# Fitting a minibinder to a Thermosporothrix antiterminator

A phenylalanine on a strand marks this site on the glycerol-3-phosphate responsive antiterminator from Thermosporothrix, the target of a 65-residue minibinder. Every structure here is modelled, and every binding outcome is a prediction, not a measurement.

Target sequence: MDIKAAKTSLPPSITAKIIPVVENAVQLTQFMEHPQVKAVVLRHCNLLDLAPRIERAHQQGLLVYVNIDQIDGVHADADGLAYLSERCHVHGIVSNNPRVLTMGKALHFQTVQRVFAVDSTGLQASLTTVNLADVDLLDISPALVVPHLQEFPFPLPFLASGLIYTPQQVQAVLKAGAQGVAVSQADLWP

Starting binder, the first parent sequence: DDDDDDDDDDEVVELLREFLRREAPDVPPYGNITTKEAKKLFSNMSPEMRSAYRQMYRDYKKAQQ

Modelled complex:
């Protein structure tokens, strides 16, 4: 297996069923105890902490996704995306803003559109307006809406995230068709 | 049926409010969403969506034990 094949072997680019979400230094330390992990989502941190955490994850051979909407000191715009691409070499971005995802696609990120499911009508409207040219994956949040919405036609493969506390919840979300579950509870990491 | 059911939904509404404030602060009004606004959002949900949030709260409470 060569490096070129490895870079293109993840369509959608997440193959692990459980994706750690790292929001602080304690979780980053706990992450090192979970060698089966293949990808990580970084969010709820600041610019000064971000680059060292990306470097640490890259040294472990991980695919790094950054929620650009939740990084203090990095604006979710062309300059912020260029920074994540040119200086940090981030694999993918997560955003709830379609314009950010359009720009990210042009910069060759894997793009993840986060959708907050707070009512069925709004959720359906969001899903029917997804730009399939610019978005590679969805992230449906909070995750447990997914098993309760099995009749919804999702137009793309999707992750689920938010309010996950137990292994039973993870299994229910995966059984309902989520490609992966992004969790911040370290005791749920493989 | 009785006030106990309403008290359980109050806790579900607070879980919803905390979730939105933390995870969607850039989506108005979620970053500053009030309890009254979250109650309205919850009451306007479909029965399926409300059931999902009630289950999330039950699981959250169990995990805190």
């Amino acid at each position: 297996m060569d490096i070129k094949a490895a870079k293109t072997s993840l369509p959608p680019s997440i193959t692990a069923k459980i994706i750690p979400v790292v929001e602080n230094a304690v979780q980053l330390t706990q992450f090192m105890e979970h060698p089966q992990v293949k990808a990580v989502v970084l969010r709820h941190c600041n610019l000064l902490d971000l680059a060292p955490r990306i470097e640490r994850a890259h040294q472990q051979g991980l695919l790094v996704y950054v929620n650009i909407d939740q990084i203090d000191g990095v604006h979710a715009d062309a300059d912020g995306l260029a920074y994540l691409s040119e200086r940090c070499h981030v694999h993918g971005i997560v955003s709830n803003n379609p314009r950010v995802l359009t720009m990210g696609k042009a910069l060759h990120f894997q793009t993840v559109q986060r959708v907050f499911a707070v009512d069925s009508t709004g959720l359906q409207a969001s899903l029917t307006t997804v730009n399939l040219a610019d978005v590679d994956l969805l992230d449906i949040s909070p995750a447990l809406v997914v098993p309760h919405l099995q009749e919804f036609p999702f137009p793309l493969p999707f992750l689920a995230s938010g309010l996950i506390y137990t292994p039973q919840q993870v299994q229910a979300v995966l059984k309902a068709g989520a490609q992966g579950v992004a969790v911040s509870q370290a005791d749920l990491w493989p | 049926d009785d006030d106990d059911d309403d008290d359980d939904d109050d806790e579900v509404v607070e879980l919803l409010r905390e979730f939105l404030r933390r995870e969607a602060p850039d989506v108005p009004p979620y970053g500053n969403i009030t309890t009254k606004e979250a109650k309205k959002l919850f009451s306007n949900m479909s029965p399926e969506m409300r059931s999902a949030y009630r289950q999330m709260y039950r699981d959250y409470k169990k995990a805190q034990q």

## Design 1

In the binder's first helix, Arg22 forms a salt bridge with target Glu23 and a hydrogen bond with His44, close to the like-charged Arg43. Binder Ser51 makes no steady contact. Does tyrosine in place of Arg22, with alanine in place of Ser51, outperform the parent sequence?

Result: No, they are predicted to perform alike. Tyr22 hydrogen-bonds to target Glu23 and still touches His44, perhaps offsetting the lost bridge.

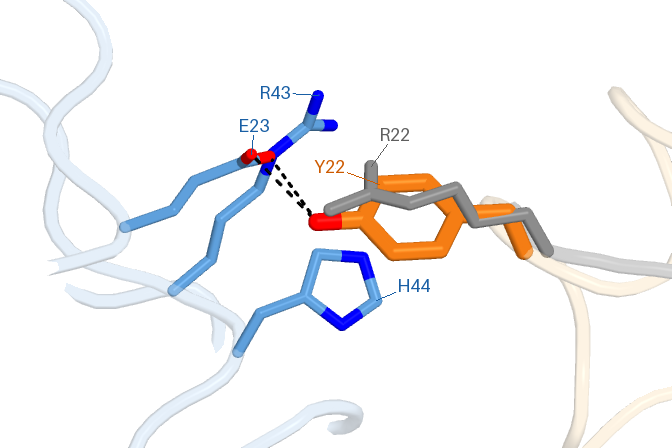
Tyrosine (new, orange) in place of Arg22 (old, gray), with target Glu23, Arg43 and His44 (blue). The close-ups each come from a single predicted structure, whose polar contacts are dashed; a bond that most other predictions lack is treated as absent in the text.

## Design 2

The binder's loop residue Asp26 hydrogen-bonds to target Asn96. Its third-helix Tyr53 bonds to the target's Ala117 backbone and rests against Pro142. Does tyrosine in place of Asp26, with aspartate in place of Tyr53, strengthen binding?

Result: No, predicted binding gets much weaker. Tyr26 only grazes target Asp69, and Asp53 makes no lasting contact. Losing the ring at 53 may matter, but neither replacement is isolated.

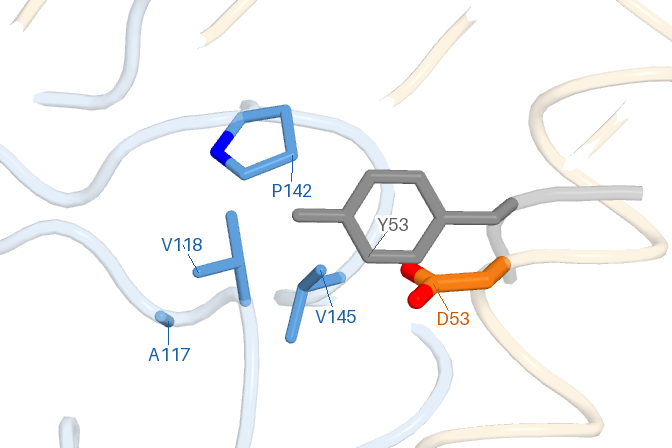
Aspartate in place of Tyr53, with target Ala117 and Pro142.

## Design 3

Phe19, in the binder's first helix, nestles among target Phe116, Ser141, Pro142 and Leu163. Can I order tyrosine in place of both Phe19 and the salt-bridging Arg22 without losing binding?

Result: No, binding is expected to drop. Tyr19 touches target Pro142, Gly162 and Leu163 but leaves Phe116 and Ser141. Since Tyr22 is tolerated in design 1, the added hydroxyl at 19 is the likelier cause.

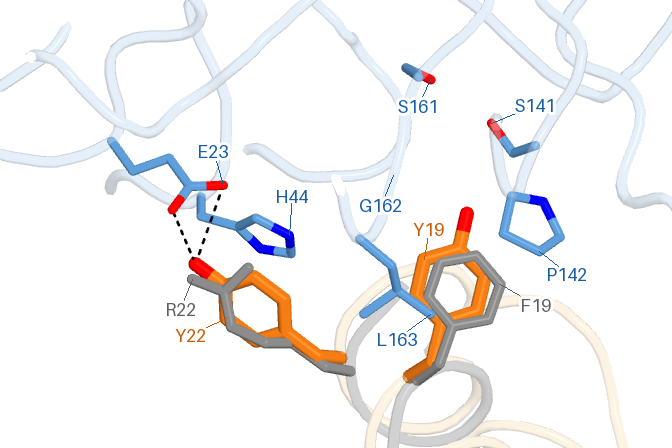
Tyrosines in place of Phe19 and Arg22, with target Glu23, His44, Pro142 and Leu163.

## Design 4

Binder Leu16 brushes target Val118, one helical turn from Phe19 and its pocket. What does alanine in place of Leu16, with isoleucine in place of Phe19, do?

Result: It greatly impairs modelled binding. Ala16 has no steady partner, and Ile19 retains only target Leu163. Smaller side chains probably leave this surface underfilled.

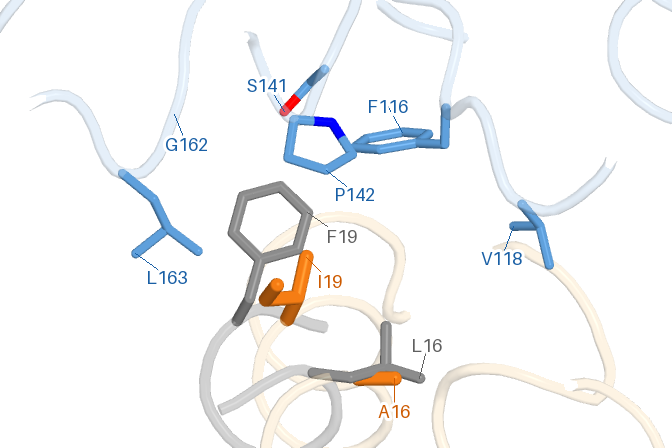
Alanine and isoleucine in place of Leu16 and Phe19, with target Val118, Pro142 and Leu163.

## Design 5

The binder's first-helix Leu15 leans on target Leu163. Could you tell me whether methionine in place of Leu15 improves affinity?

Result: No, predicted affinity is steady. Methionine, also hydrophobic, keeps the same contact.

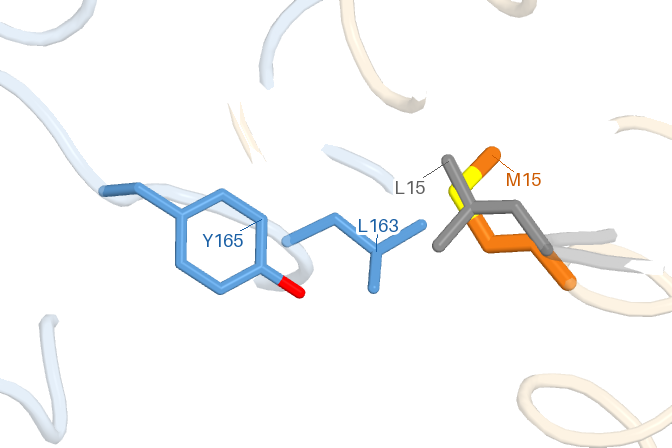
Methionine in place of Leu15, with target Leu163 and Tyr165.

## Design 6

The binder's own Glu23, in its first helix, forms salt bridges with target Arg43 and Arg114 and touches Phe116. What does alanine in place of Glu23 do to affinity?

Result: It lowers predicted affinity. Ala23 makes backbone hydrogen bonds with target Gln70 and Arg114, which apparently cannot make up for the missing charge.

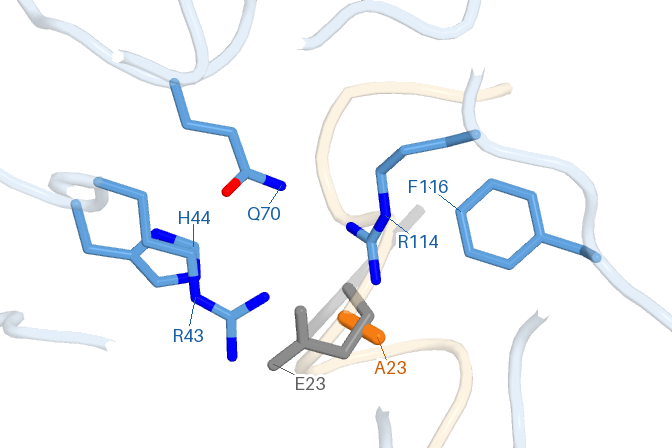
Alanine in place of binder Glu23, with target Arg43, Gln70 and Arg114.

## Design 7

Ala52, in the binder's third helix, touches target Val145 and His148. Does tyrosine in place of Ala52, with leucine in place of the arginine-paired Glu23, outperform the parent sequence?

Result: No, it is predicted to underperform badly. No reliable bound arrangement emerges, so contacts cannot explain the loss.

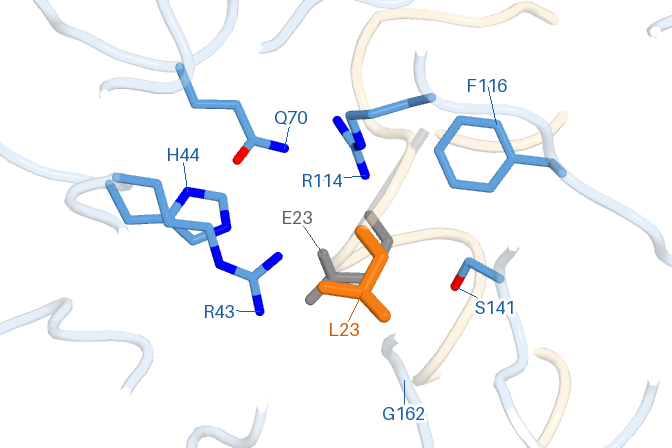
Leucine in place of binder Glu23, with target Arg43, Arg114 and Phe116.

## Design 8

The binder's third-helix Tyr60 lies against target Tyr165. Does valine in place of Tyr60, again with leucine in place of Glu23, strengthen binding?

Result: No, computed binding gets weaker. Val60 still reaches target Tyr165, but Leu23 cannot form salt bridges, again suggesting that the arginines favor an acid.

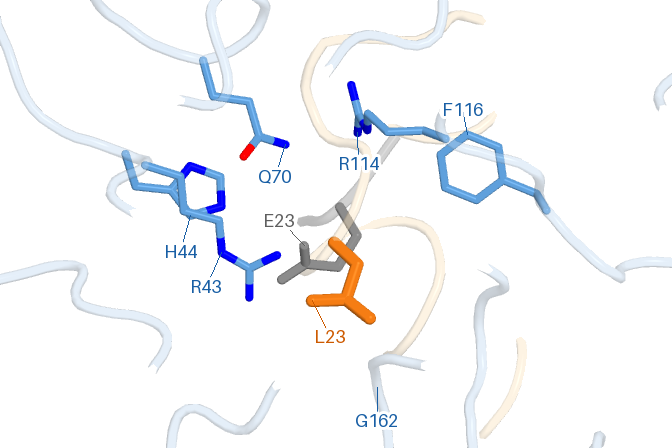
Leucine in place of binder Glu23, with target Arg43, Gln70 and Arg114.

## Design 9

Binder Asp26 sits near target Asn96 and the like-charged Asp69, while the third helix's Asp59 hydrogen-bonds to target Gln169. Can I order asparagine in place of Asp26 and glutamate in place of Asp59 without losing binding?

Result: Yes, binding is expected to hold steady. Asn26 gains a hydrogen bond to target Asp69. Glu59 loses its bond but touches target Leu144 and Gln169, so the changes may cancel.

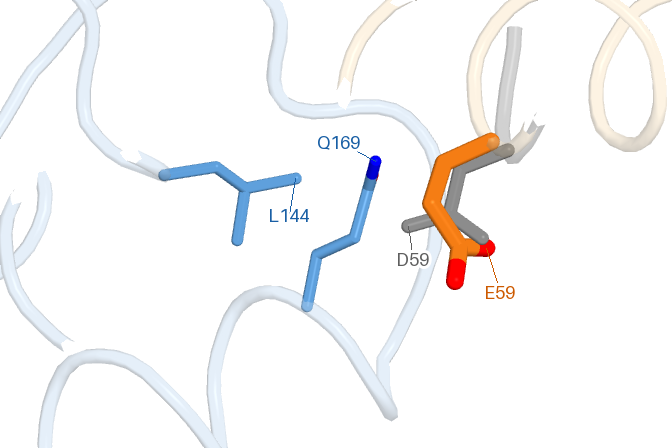
Glutamate in place of Asp59, with target Leu144 and Gln169.

## Design 10

Met49, in the binder's third helix, contacts target Val118 and Asp119. What does tyrosine in place of Met49 do, together with serine in place of Asp26, the partner of target Asn96?

Result: The pair enhances predicted binding, and both enter the parent sequence. Tyr49 keeps the old contacts, hydrogen-bonds to the target's Ala117 backbone and reaches Ser120, Val145 and His148. Ser26 scarcely meets target Asn96. The ring's broader coverage plausibly helps, though removing a charge near target Asp69 could contribute.

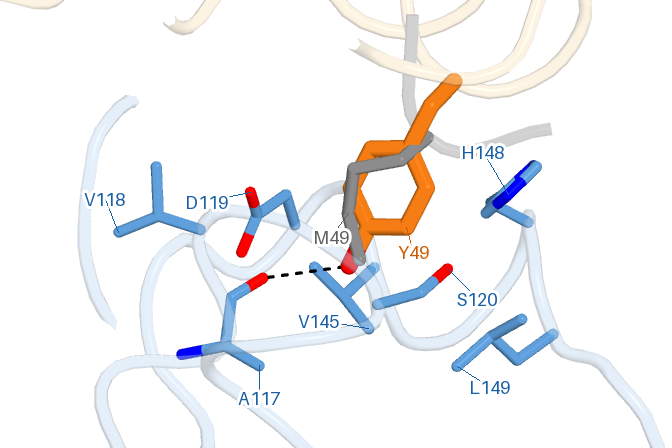
Tyrosine in place of Met49, with target Ala117, Val118, Ser120 and Val145.

## Design 11

Binder Arg22 still engages target Glu23 and His44. Would lysine in place of Arg22 improve affinity?

Result: No, modelled affinity is steady, and arginine stays. Lysine preserves the positive charge and both partners.

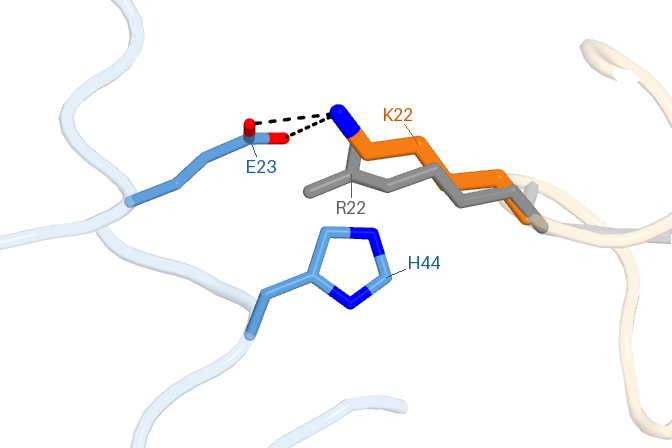
Lysine in place of Arg22, with target Glu23 and His44.

## Design 12

Binder Glu23 bridges target Arg43 and Arg114 but also lies near the target's Glu23. What does aspartate in place of Glu23 do to affinity?

Result: It raises predicted affinity and joins the parent sequence. The shorter Asp23 keeps both bridges while no longer crowding target Glu23, which probably eases repulsion.

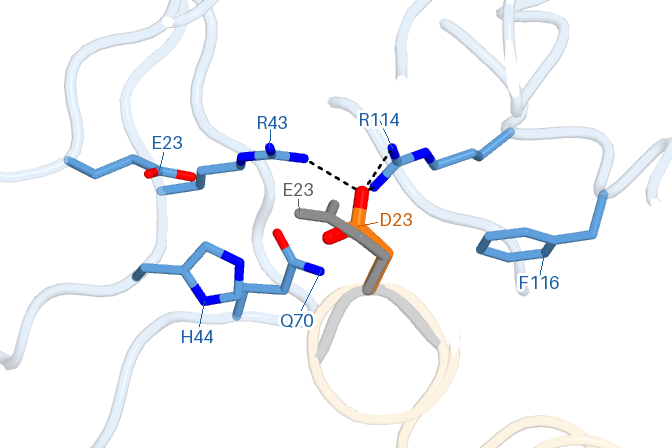
Aspartate in place of binder Glu23, with target Glu23, Arg43 and Arg114.

## Design 13

Binder Phe19 now contacts target Ser141, Pro142, Gly162 and Leu163, and the binder's loop residue Ala24 touches target Phe116. Does asparagine in place of Phe19, with valine in place of Ala24, outperform the parent sequence?

Result: No, predicted binding is far worse. Val24 keeps its partner, but Asn19 retains only target Leu163. A small polar group likely suits this pocket poorly.

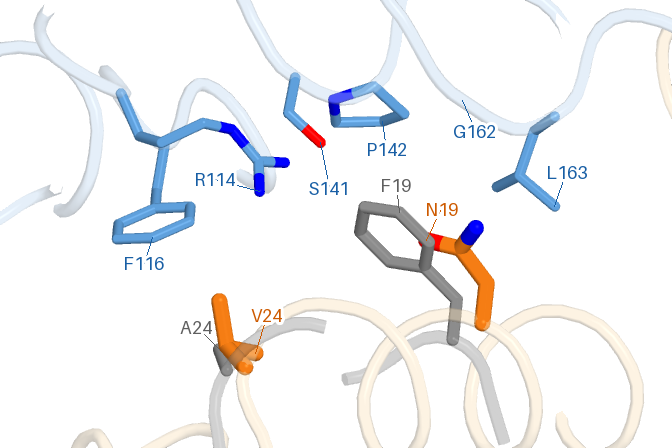
Asparagine and valine in place of Phe19 and Ala24, with target Phe116, Pro142 and Leu163.

## Design 14

Tyr30, in a binder loop, now covers target Phe116 and Val118. Does glutamate in place of Tyr30 strengthen binding?

Result: No, modelled binding weakens sharply. Glu30 finds no steady contact, presumably because a charged group cannot stand in for a ring on this hydrophobic patch.

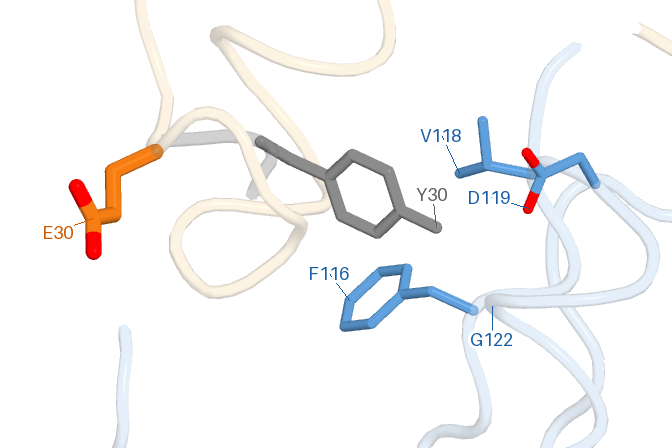
Glutamate in place of Tyr30, with target Phe116 and Val118.

## Design 15

On the binder's third helix, Met56 contacts target Leu144, Leu163 and Tyr165, while Asp59 meets target Thr166 and Gln169. Can I order isoleucine in place of Met56 and alanine in place of Asp59 without losing binding?

Result: No, binding is predicted to drop. Ile56 keeps the same partners, while Ala59 only skims the surface. Either alanine's short reach or isoleucine's branching could be responsible.

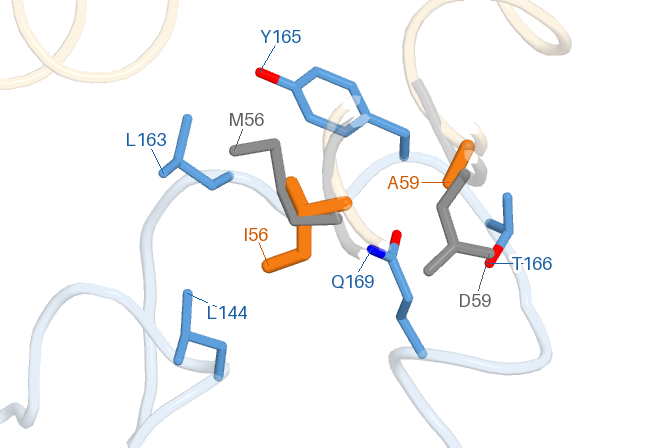
Isoleucine and alanine in place of Met56 and Asp59, with target Leu144, Tyr165 and Gln169.

## What does this target want?

The best binder is design 12, carrying Asp23, Ser26 and Tyr49. It is predicted to bind far better than the start, with a confidently modelled interface.

Final sequence: DDDDDDDDDDEVVELLREFLRRDAPSVPPYGNITTKEAKKLFSNMSPEYRSAYRQMYRDYKKAQQ

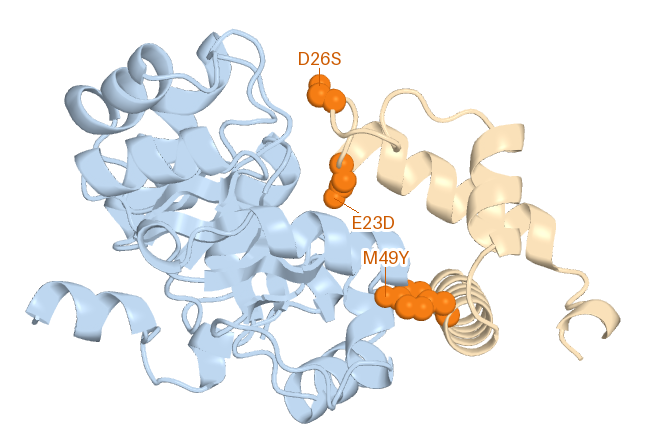
The final complex, with the target pale blue, the binder pale orange and the changed side chains as orange spheres.

The predictions favor aromatic binder residues: Phe19 against target Pro142 and Leu163, Tyr30 over target Phe116 and Val118, and tyrosines at 49 and 53 that combine packing with hydrogen bonds to the target's backbone. Support for positions 19, 49 and 53 comes only from paired replacements. Position 23 does best with a short acid facing target Arg43 and Arg114, while 15 and 22 tolerate the alternatives tried.

The predictions argue against removing that acid, exchanging Phe19 even for tyrosine, putting acids at 30 or 53, or combining isoleucine at 56 with alanine at 59.